# Shaping a nanobody's interface with a YybH family protein

The starting design is a nanobody that rests its CDR2 and CDR3 loops against a YybH family protein from Rhodobacterales. Structures and outcomes are computed rather than measured, with each effect judged by comparing how predicted interfaces score.

Target sequence: MKLMTTLATAFLLSPLASFADGHQAELEAELLAFNDRFNAYAEAHDVDGIVSLYGEESLWIAPKTPPAPAPVLARQTFSFLVANEGSISHTVDHLTISDDGTQAVMIGDAIVLVEKAGLDFTGTYLFVLEKEGDTWEIVADMFNQHVEE

Starting nanobody: DVQLVESGGGLVQPGGSLRLSCAASGRLFSKYVMGWFRQAPGKAREFVVAITNIGGTLDAVSLEGRFTISRDNAKNTVYLQINSLRPEDTAVYYCASGRYDKSGFPFYEGNYDYWGQGTLVTVSS

Predicted structure:
């Protein structure tokens, strides 16, 4: 049967699949580590660290507002959390990497707590990331917040 | 179907103090985040301070603790105490309310469903 010869052809693809799998896994690990740095900066109340994750020309897209410069709005948002003893953390629920490994989309929950004030909400964030040299940076940050039904 | 009416604005001297009031109509006041915003001539409206339904306060970073919010749920009224007034505090001050289930960050105007008409505070130079 001609189906038995297809297994020999699959052997020639295995080394190329290994390279692709290894590169994909490496990029995924880099992006998960990026999220770990975001959460570590947030936990440490390191506003400069968080802002450094945003590209200079990056966009901040909050609900019901036009896009604005993200370095400015990120500093405002995270400085507010620090000043009010709040916290934020991100999960990674979806991660898509471009074929050439230069862009990614990261989507997850953003969990915000300011316990002293009773502010407690969860939203969805969407990062568009670009690889600049050996590092990833946020080029767009869009989010909303979940509402209770 | 909440109406907010600010009062207490006026002309004050530098270094003085002023208390603004925001009277709310309707029965849902105790479930709302209440906020104060201000708009100086020629500038965008900016966040000043908010108070949550449980009485916790949330301040703008830049205001150096000169602005104190309080609420009286029995009277459906929010107060803004402004101390050590400066000429740069000259603005129209707006009261706003947002539903608890829609409250995100208090400095986003889109998180507030109801707005007052504003009250003018003028600090002489």
């Amino acid at each position: 049967m001609k189906l038995m010869t297809t297994l020999a052809t699959a052997f020639l693809l295995s080394p190329l699949a290994s390279f692709a799998d290894g590169h994909q896994a490496e990029l995924e690990a880099e992006l998960l580590a990026f999220n770990d740095r975001f959460n570590a900066y947030a936990e440490a109340h390191d506003v400069d660290g968080i802002v450094s994750l945003y590209g200079e020309e990056s966009l901040w897209i909050a609900p019901k507002t036009p896009p604005a410069p993200a370095p400015v709005l990120a500093r405002q948002t995270f400085s507010f959390l620090v000043a009010n003893e709040g916290s934020i953390s991100h999960t990674v629920d979806h991660l898509t990497i471009s074929d050439d490994g230069t862009q990614a989309v990261m989507i997850g929950d953003a969990i915000v707590l300011v316990e002293k004030a009773g502010l407690d909400f969860t939203g969805t964030y969407l990062f568009v990331l670009e690889k600049e040299g050996d590092t990833w940076e946020i080029v767009a940050d869009m989010f909303n917040q979940h509402v209770e039904e | 179907d909440v109406q907010l009416v600010e009062s207490g604005g006026g002309l004050v001297q530098p270094g003085g103090s002023l208390r603004l009031s925001c009277a709310a109509s309707g029965r849902l006041f105790s479930k709302y985040v209440m906020g104060w915003f201000r708009q100086a001539p020629g500038k965008a409206r900016e966040f000043v301070v908010a108070i949550t339904n449980i009485g916790g306060t949330l301040d703008a970073v830049s205001l150096e603790g000169r602005f104190t919010i309080s609420r009286d749920n029995a009277k459906n009224t929010v107060y803004l105490q402004i101390n050590s007034l400066r000429p740069e505090d000259t603005a129209v001050y707006y009261c706003a309310s947002g539903r608890y289930d829609k409250s995100g960050f208090p400095f986003y105007e889109g998180n507030y469903d109801y707005w007052g008409q504003g009250t003018l505070v003028t600090v002489s130079s």

Numbering runs sequentially along each chain, not by an antibody scheme.

In CDR3, Phe105 lies on a largely hydrophobic patch formed by target Thr77, Phe80, Leu81, Val112 and Phe121. Its neighbours Pro106 and Phe107 also meet target Phe80, while the nanobody's Tyr108 hydrogen-bonds to target Trp60 and Thr77. In CDR2, Leu58 covers target Phe80, Asn84, Val114 and Ala117, and Thr52 hydrogen-bonds to the backbone of target Ala117.

Each candidate is made from and compared with the current lead, the best design so far, which is initially this starting nanobody.

## CDR3 and the surface around target Phe80 and Phe121

The first candidate combines Tyr100His and Phe105Ile in CDR3, and it ranks about level with the current lead. Where Tyr100 only grazes target Gly118, histidine hydrogen-bonds to that residue's backbone. The smaller Ile105 still meets target Phe80 and Phe121 but gives up the rest of the patch. A branched hydrophobic side chain may be enough here, or the new bond may offset the lost packing. Neither mutation is kept.

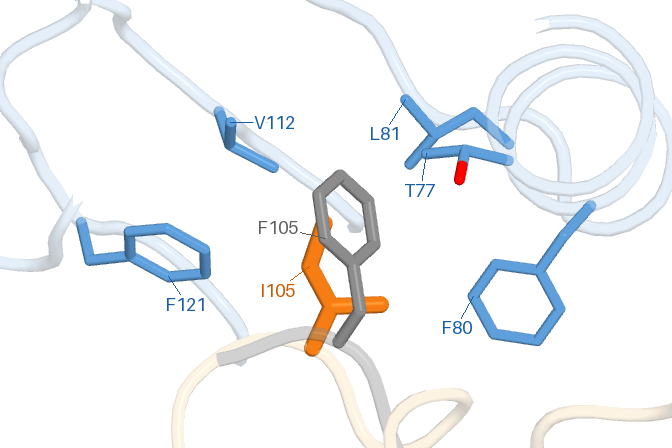
Phe105Ile beside target Thr77, Phe80, Leu81, Val112 and Phe121, with the old side chain gray, the new one orange and target residues blue. Dashes in these pictures mark polar contacts in a single prediction; some don't hold up in repeat predictions, and the text doesn't count them.

With Pro106Tyr and Tyr108Asn, computed binding goes down. Nanobody position 106 trades target Phe80 for Leu119. The short Asn108 loses the tyrosine's hydrogen bonds and its packing against target Ala62 and Phe143, and in CDR2 the Thr52 hydrogen bond also disappears. Lost reach at 108 is a plausible cause, though replacing the rigid proline could matter too.

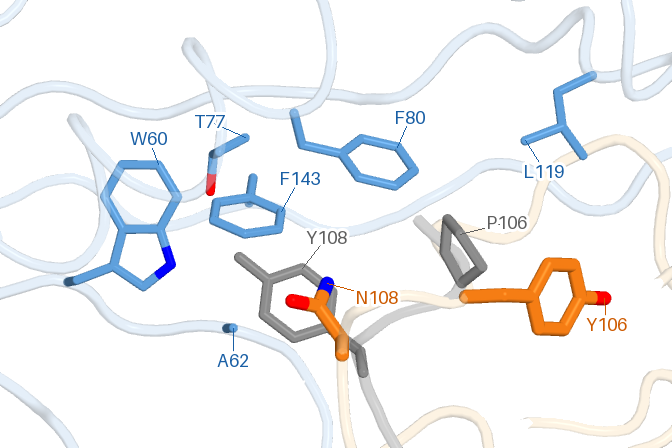
Tyr108Asn and Pro106Tyr with target Trp60, Ala62, Thr77, Phe80, Leu119 and Phe143.

Gly104Leu, alone in CDR3, is inferior by the score. The glycine's backbone hydrogen bond to target Gln145 is lost, and leucine merely brushes target Leu119, Phe121 and Gln145. Glycine allows backbone shapes that other residues resist, so leucine may strain this loop without finding enough packing in return.

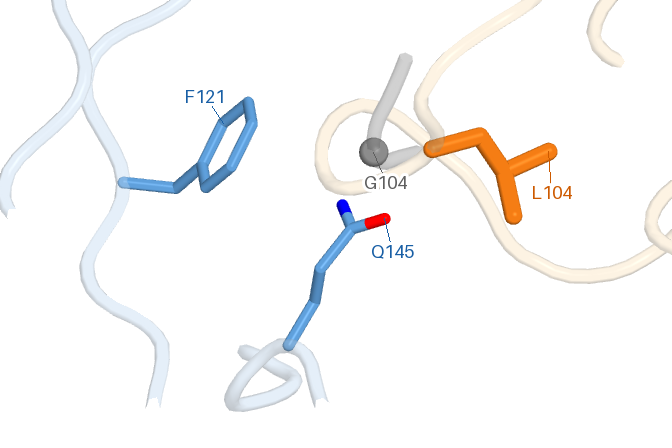
Gly104Leu near target Phe121 and Gln145.

Pairing Gly104Leu with Pro106Ala leaves computed binding essentially unchanged. Leucine now settles against target Leu81, Val112 and Phe121, while Ala106 has no stable contact. The nanobody's Phe105 leaves target Phe80 and Leu81 and picks up Phe143. Removing the proline seems to let the loop rearrange around the leucine, but with no net gain the current lead stays.

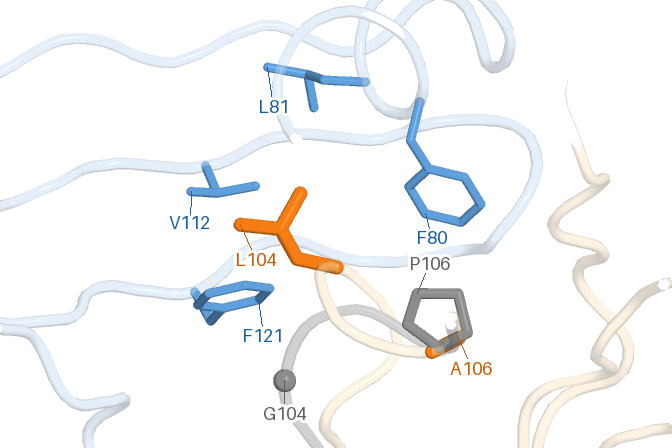
Gly104Leu and Pro106Ala with target Phe80, Leu81, Val112 and Phe121, the old nanobody laid onto the new pose.

The candidate carrying Gly104Ser and Phe107Gln ranks lower. Serine loses the backbone bond to target Gln145, and glutamine keeps target Phe80 but not Gln76 or Thr77. The bond from nanobody Tyr108 to target Trp60 goes as well. A flexible polar chain probably covers this helix less well than an aromatic ring, although either mutation could be responsible.

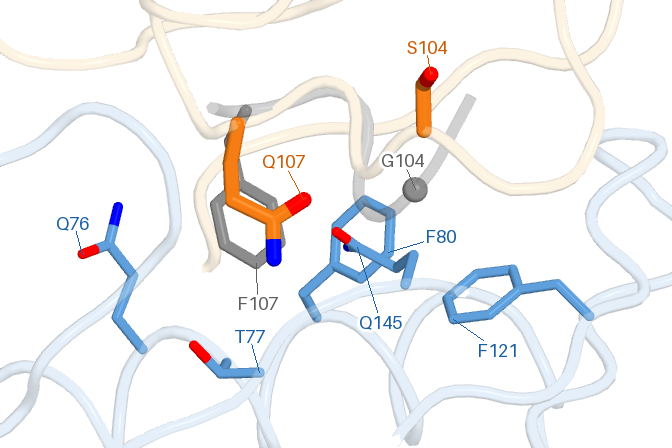
Phe107Gln and Gly104Ser among target Gln76, Thr77, Phe80, Phe121 and Gln145.

Lys102Thr with Gly104Phe makes little difference to the score. Threonine, like lysine, only skims target Gln145 and Val147. Phe104 retains the backbone bond to target Gln145 and lies against Leu119 and Phe121, while the nanobody's Phe105 loses target Val112 and Phe121. A large residue can therefore fit at 104, but the adjacent rings appear to compete for one surface. The pair is not carried forward.

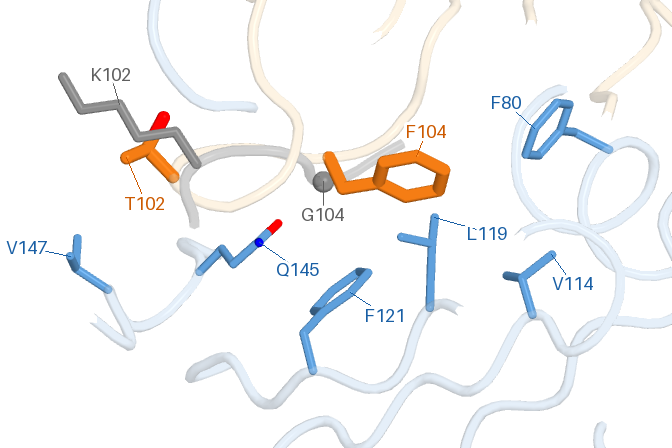
Gly104Phe and Lys102Thr with target Phe80, Val114, Leu119, Phe121, Gln145 and Val147.

## The flanks of CDR3

Tyr100Trp together with Tyr108His is expected neither to help nor to hurt. Trp100 finds no steady partner, and His108 keeps only a faint touch on target Trp60 and Ala62, without the tyrosine's hydrogen bonds. Nanobody Leu58 gains contact with target Leu119. The current lead is unchanged, and the tie suggests that the Tyr108 bonds are less important than they look.

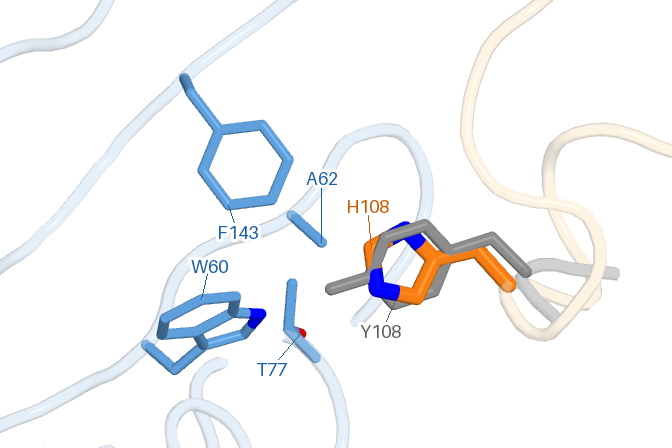
Tyr108His beside target Trp60, Ala62, Thr77 and Phe143.

Introducing Tyr100Phe and Ser103Asp lowers computed binding. Phe100 makes no lasting contact, while Asp103 places a negative charge close to target Glu148. The backbone bonds from nanobody positions 103 and 104 to target Gln145 both vanish, and CDR2's Ile54 leaves target Ala117 and Gly118. Repulsion between the carboxylates is a likely explanation, though the aspartate is not tested alone.

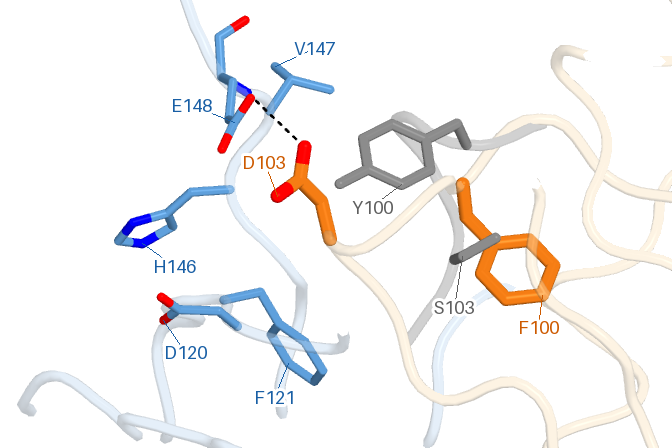
Ser103Asp and Tyr100Phe with target Asp120, Phe121, His146, Val147 and Glu148, the old nanobody laid onto the new pose.

## Where CDR2 and CDR3 meet

Leu58Trp in CDR2, combined with Lys102Ser in CDR3, ranks far lower. The nanobody can no longer be placed reliably, so its new contacts are unknown. In the current lead, Leu58 fits among target Phe80, Asn84, Val114 and Ala117, whereas Lys102 is peripheral. That contrast suggests, without proving, that tryptophan is too bulky for the leucine's niche.

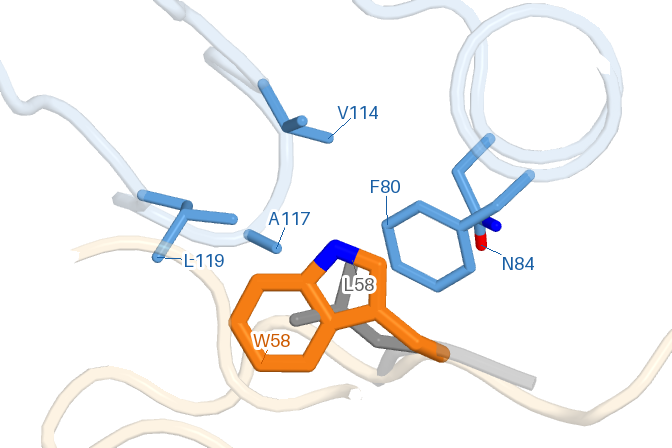
Leu58Trp laid onto the earlier design's pose, with target Phe80, Asn84, Val114, Ala117 and Leu119.

The CDR3 pair Phe105His and Phe107Arg is expected to hurt severely. Both original rings lie against target Thr77 and Phe80, and with their replacements the prediction gives no trustworthy arrangement. Burying polar histidine and charged arginine on a mostly nonpolar surface would cost them favourable contacts with water, which may explain the drop.

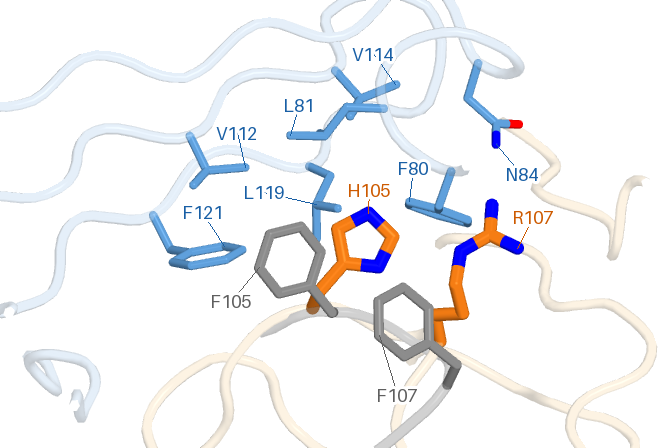
Phe105His and Phe107Arg laid onto the earlier design's pose, with target Phe80, Leu81, Asn84, Val112, Val114, Leu119 and Phe121.

## CDR1 and the length of CDR3

Val33Ile in CDR1 is superior by the score, and this candidate becomes the current lead. Neither side chain steadily contacts the target, and nanobody Tyr108 even loses its bond to target Thr77. The contacts do not explain the gain. One possibility is that the extra carbon improves packing within the nanobody and supports its binding loops.

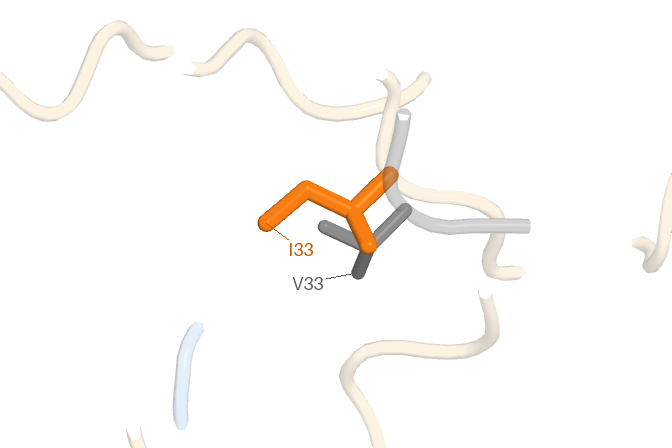
Val33Ile, with no target residue close enough to be drawn.

On the Ile33 background, Gly104Leu ranks lower. Here glycine only lightly meets target Leu119, Phe121 and Gln145, and it is leucine that forms the backbone bond to Gln145. However, nanobody Leu58 loses target Val114, and nanobody Phe105 loses target Phe121. Since this mutation sets the design back whether that bond is lost or gained, the bond is unlikely to decide the result.

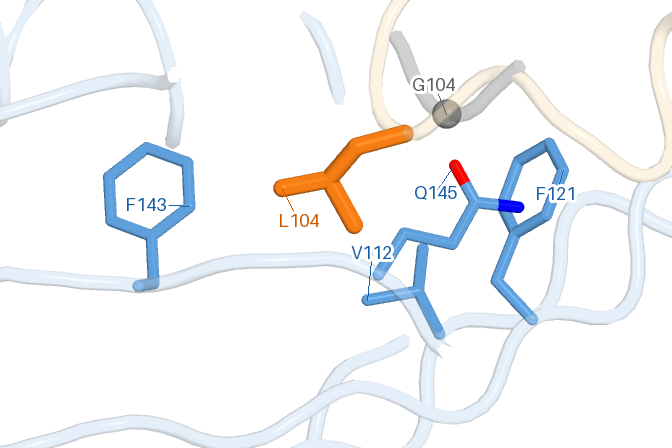
Gly104Leu near target Val112, Phe121, Phe143 and Gln145.

Computed binding falls with Pro106Gly in CDR3. Glycine gives up the proline's contact with target Phe80, and other contacts shift. Nanobody Asp59 gains a salt bridge to target Lys116 and framework Phe47 reaches target Phe80, but the nanobody's Ile54, Leu58 and Val61 all lose some packing. Proline probably helps hold the loop in place, particularly with a flexible glycine already at 104.

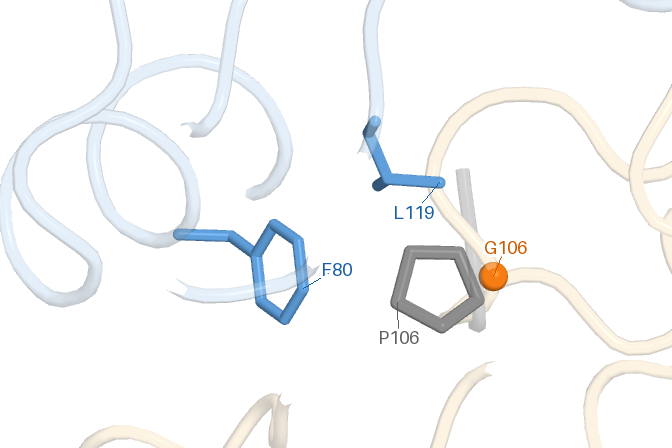
Pro106Gly beside target Phe80 and Leu119.

Asp101Pro, also in CDR3, is inferior to the current lead by the score. The aspartate hardly reaches target Glu148, and proline has no stable contact, so the interface offers little explanation. Proline's restricted backbone and missing amide hydrogen may not suit this part of the loop.

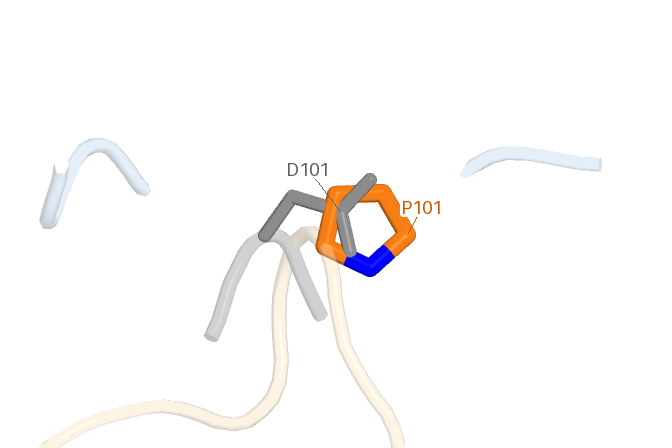
Asp101Pro, with no target residue near enough to be shown.

With Phe29Pro in CDR1 and Gly110Ala in CDR3, computed binding goes up, and both join Ile33 in the current lead. Nanobody position 29 has no steady target contact before or after. Ala110 rests against target Lys64, which glycine only grazes. A methyl group can pack along lysine's hydrocarbon stem, but an effect of Pro29 on loop shape could also account for the gain.

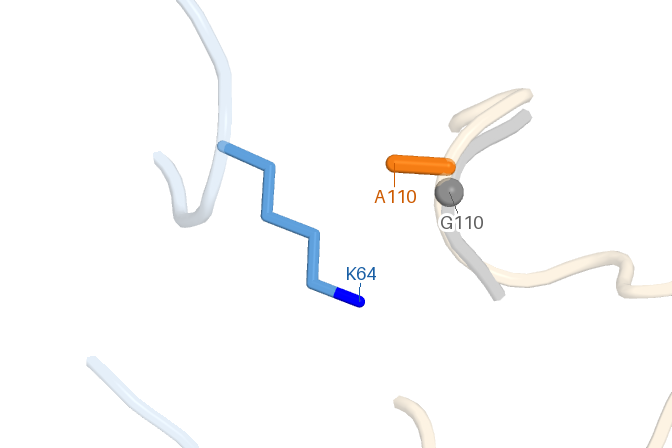
Gly110Ala beside target Lys64.

Thr52Val in CDR2 plus Gly104Leu in CDR3 is expected to hurt. Valine still lies against target Ala117 but lacks the hydroxyl that bonds to its backbone. Leu104, like the glycine, makes only glancing contacts, while nanobody Leu58 and Phe105 again lose target Val114 and Phe121, respectively. Because Gly104Leu alone ranks lower on earlier leads, the valine's share is uncertain. Both mutations are dropped.

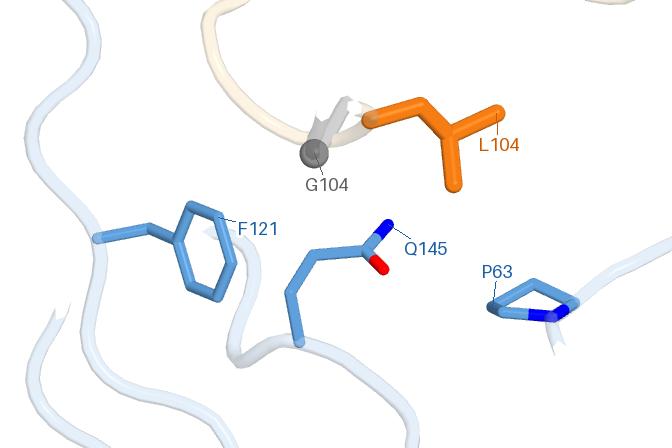
Gly104Leu with target Pro63, Phe121 and Gln145.

## The whole interface

The best design carries Phe29Pro, Val33Ile and Gly110Ala. It ranks far higher than the start, and its interface is predicted with confidence.

Final nanobody: DVQLVESGGGLVQPGGSLRLSCAASGRLPSKYIMGWFRQAPGKAREFVVAITNIGGTLDAVSLEGRFTISRDNAKNTVYLQINSLRPEDTAVYYCASGRYDKSGFPFYEANYDYWGQGTLVTVSS

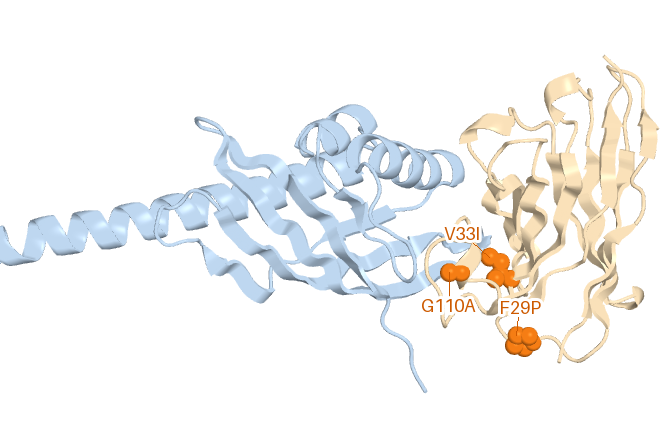
The final complex, with the target pale blue, the nanobody pale orange and side chains that differ from the start as orange spheres.

The predictions favor a binder that covers target Phe80 and its nonpolar surroundings with hydrophobic side chains: a medium-sized leucine at 58 and phenylalanines at 105 and 107, although isoleucine at 105 is tolerated alongside His100. Glycine at 104 and proline at 106 suit this loop, and no replacement tried improves on them. Around that core, the nanobody's Thr52 hydroxyl bonds to target Ala117, its Asp59 backbone to target Asn84, and its more replaceable Tyr108 to target Trp60. The computed gains come from outside the core, with isoleucine at 33 and the pairing of Pro29 with a small alanine against target Lys64.

The predictions disfavor leucine at binder position 104 while Pro106 remains, glycine at 106 and proline at 101. Less certainly, since the evidence comes from paired mutations, they also argue against great bulk at 58, polar or charged side chains at 105 and 107, and a negative charge at 103 beside target Glu148.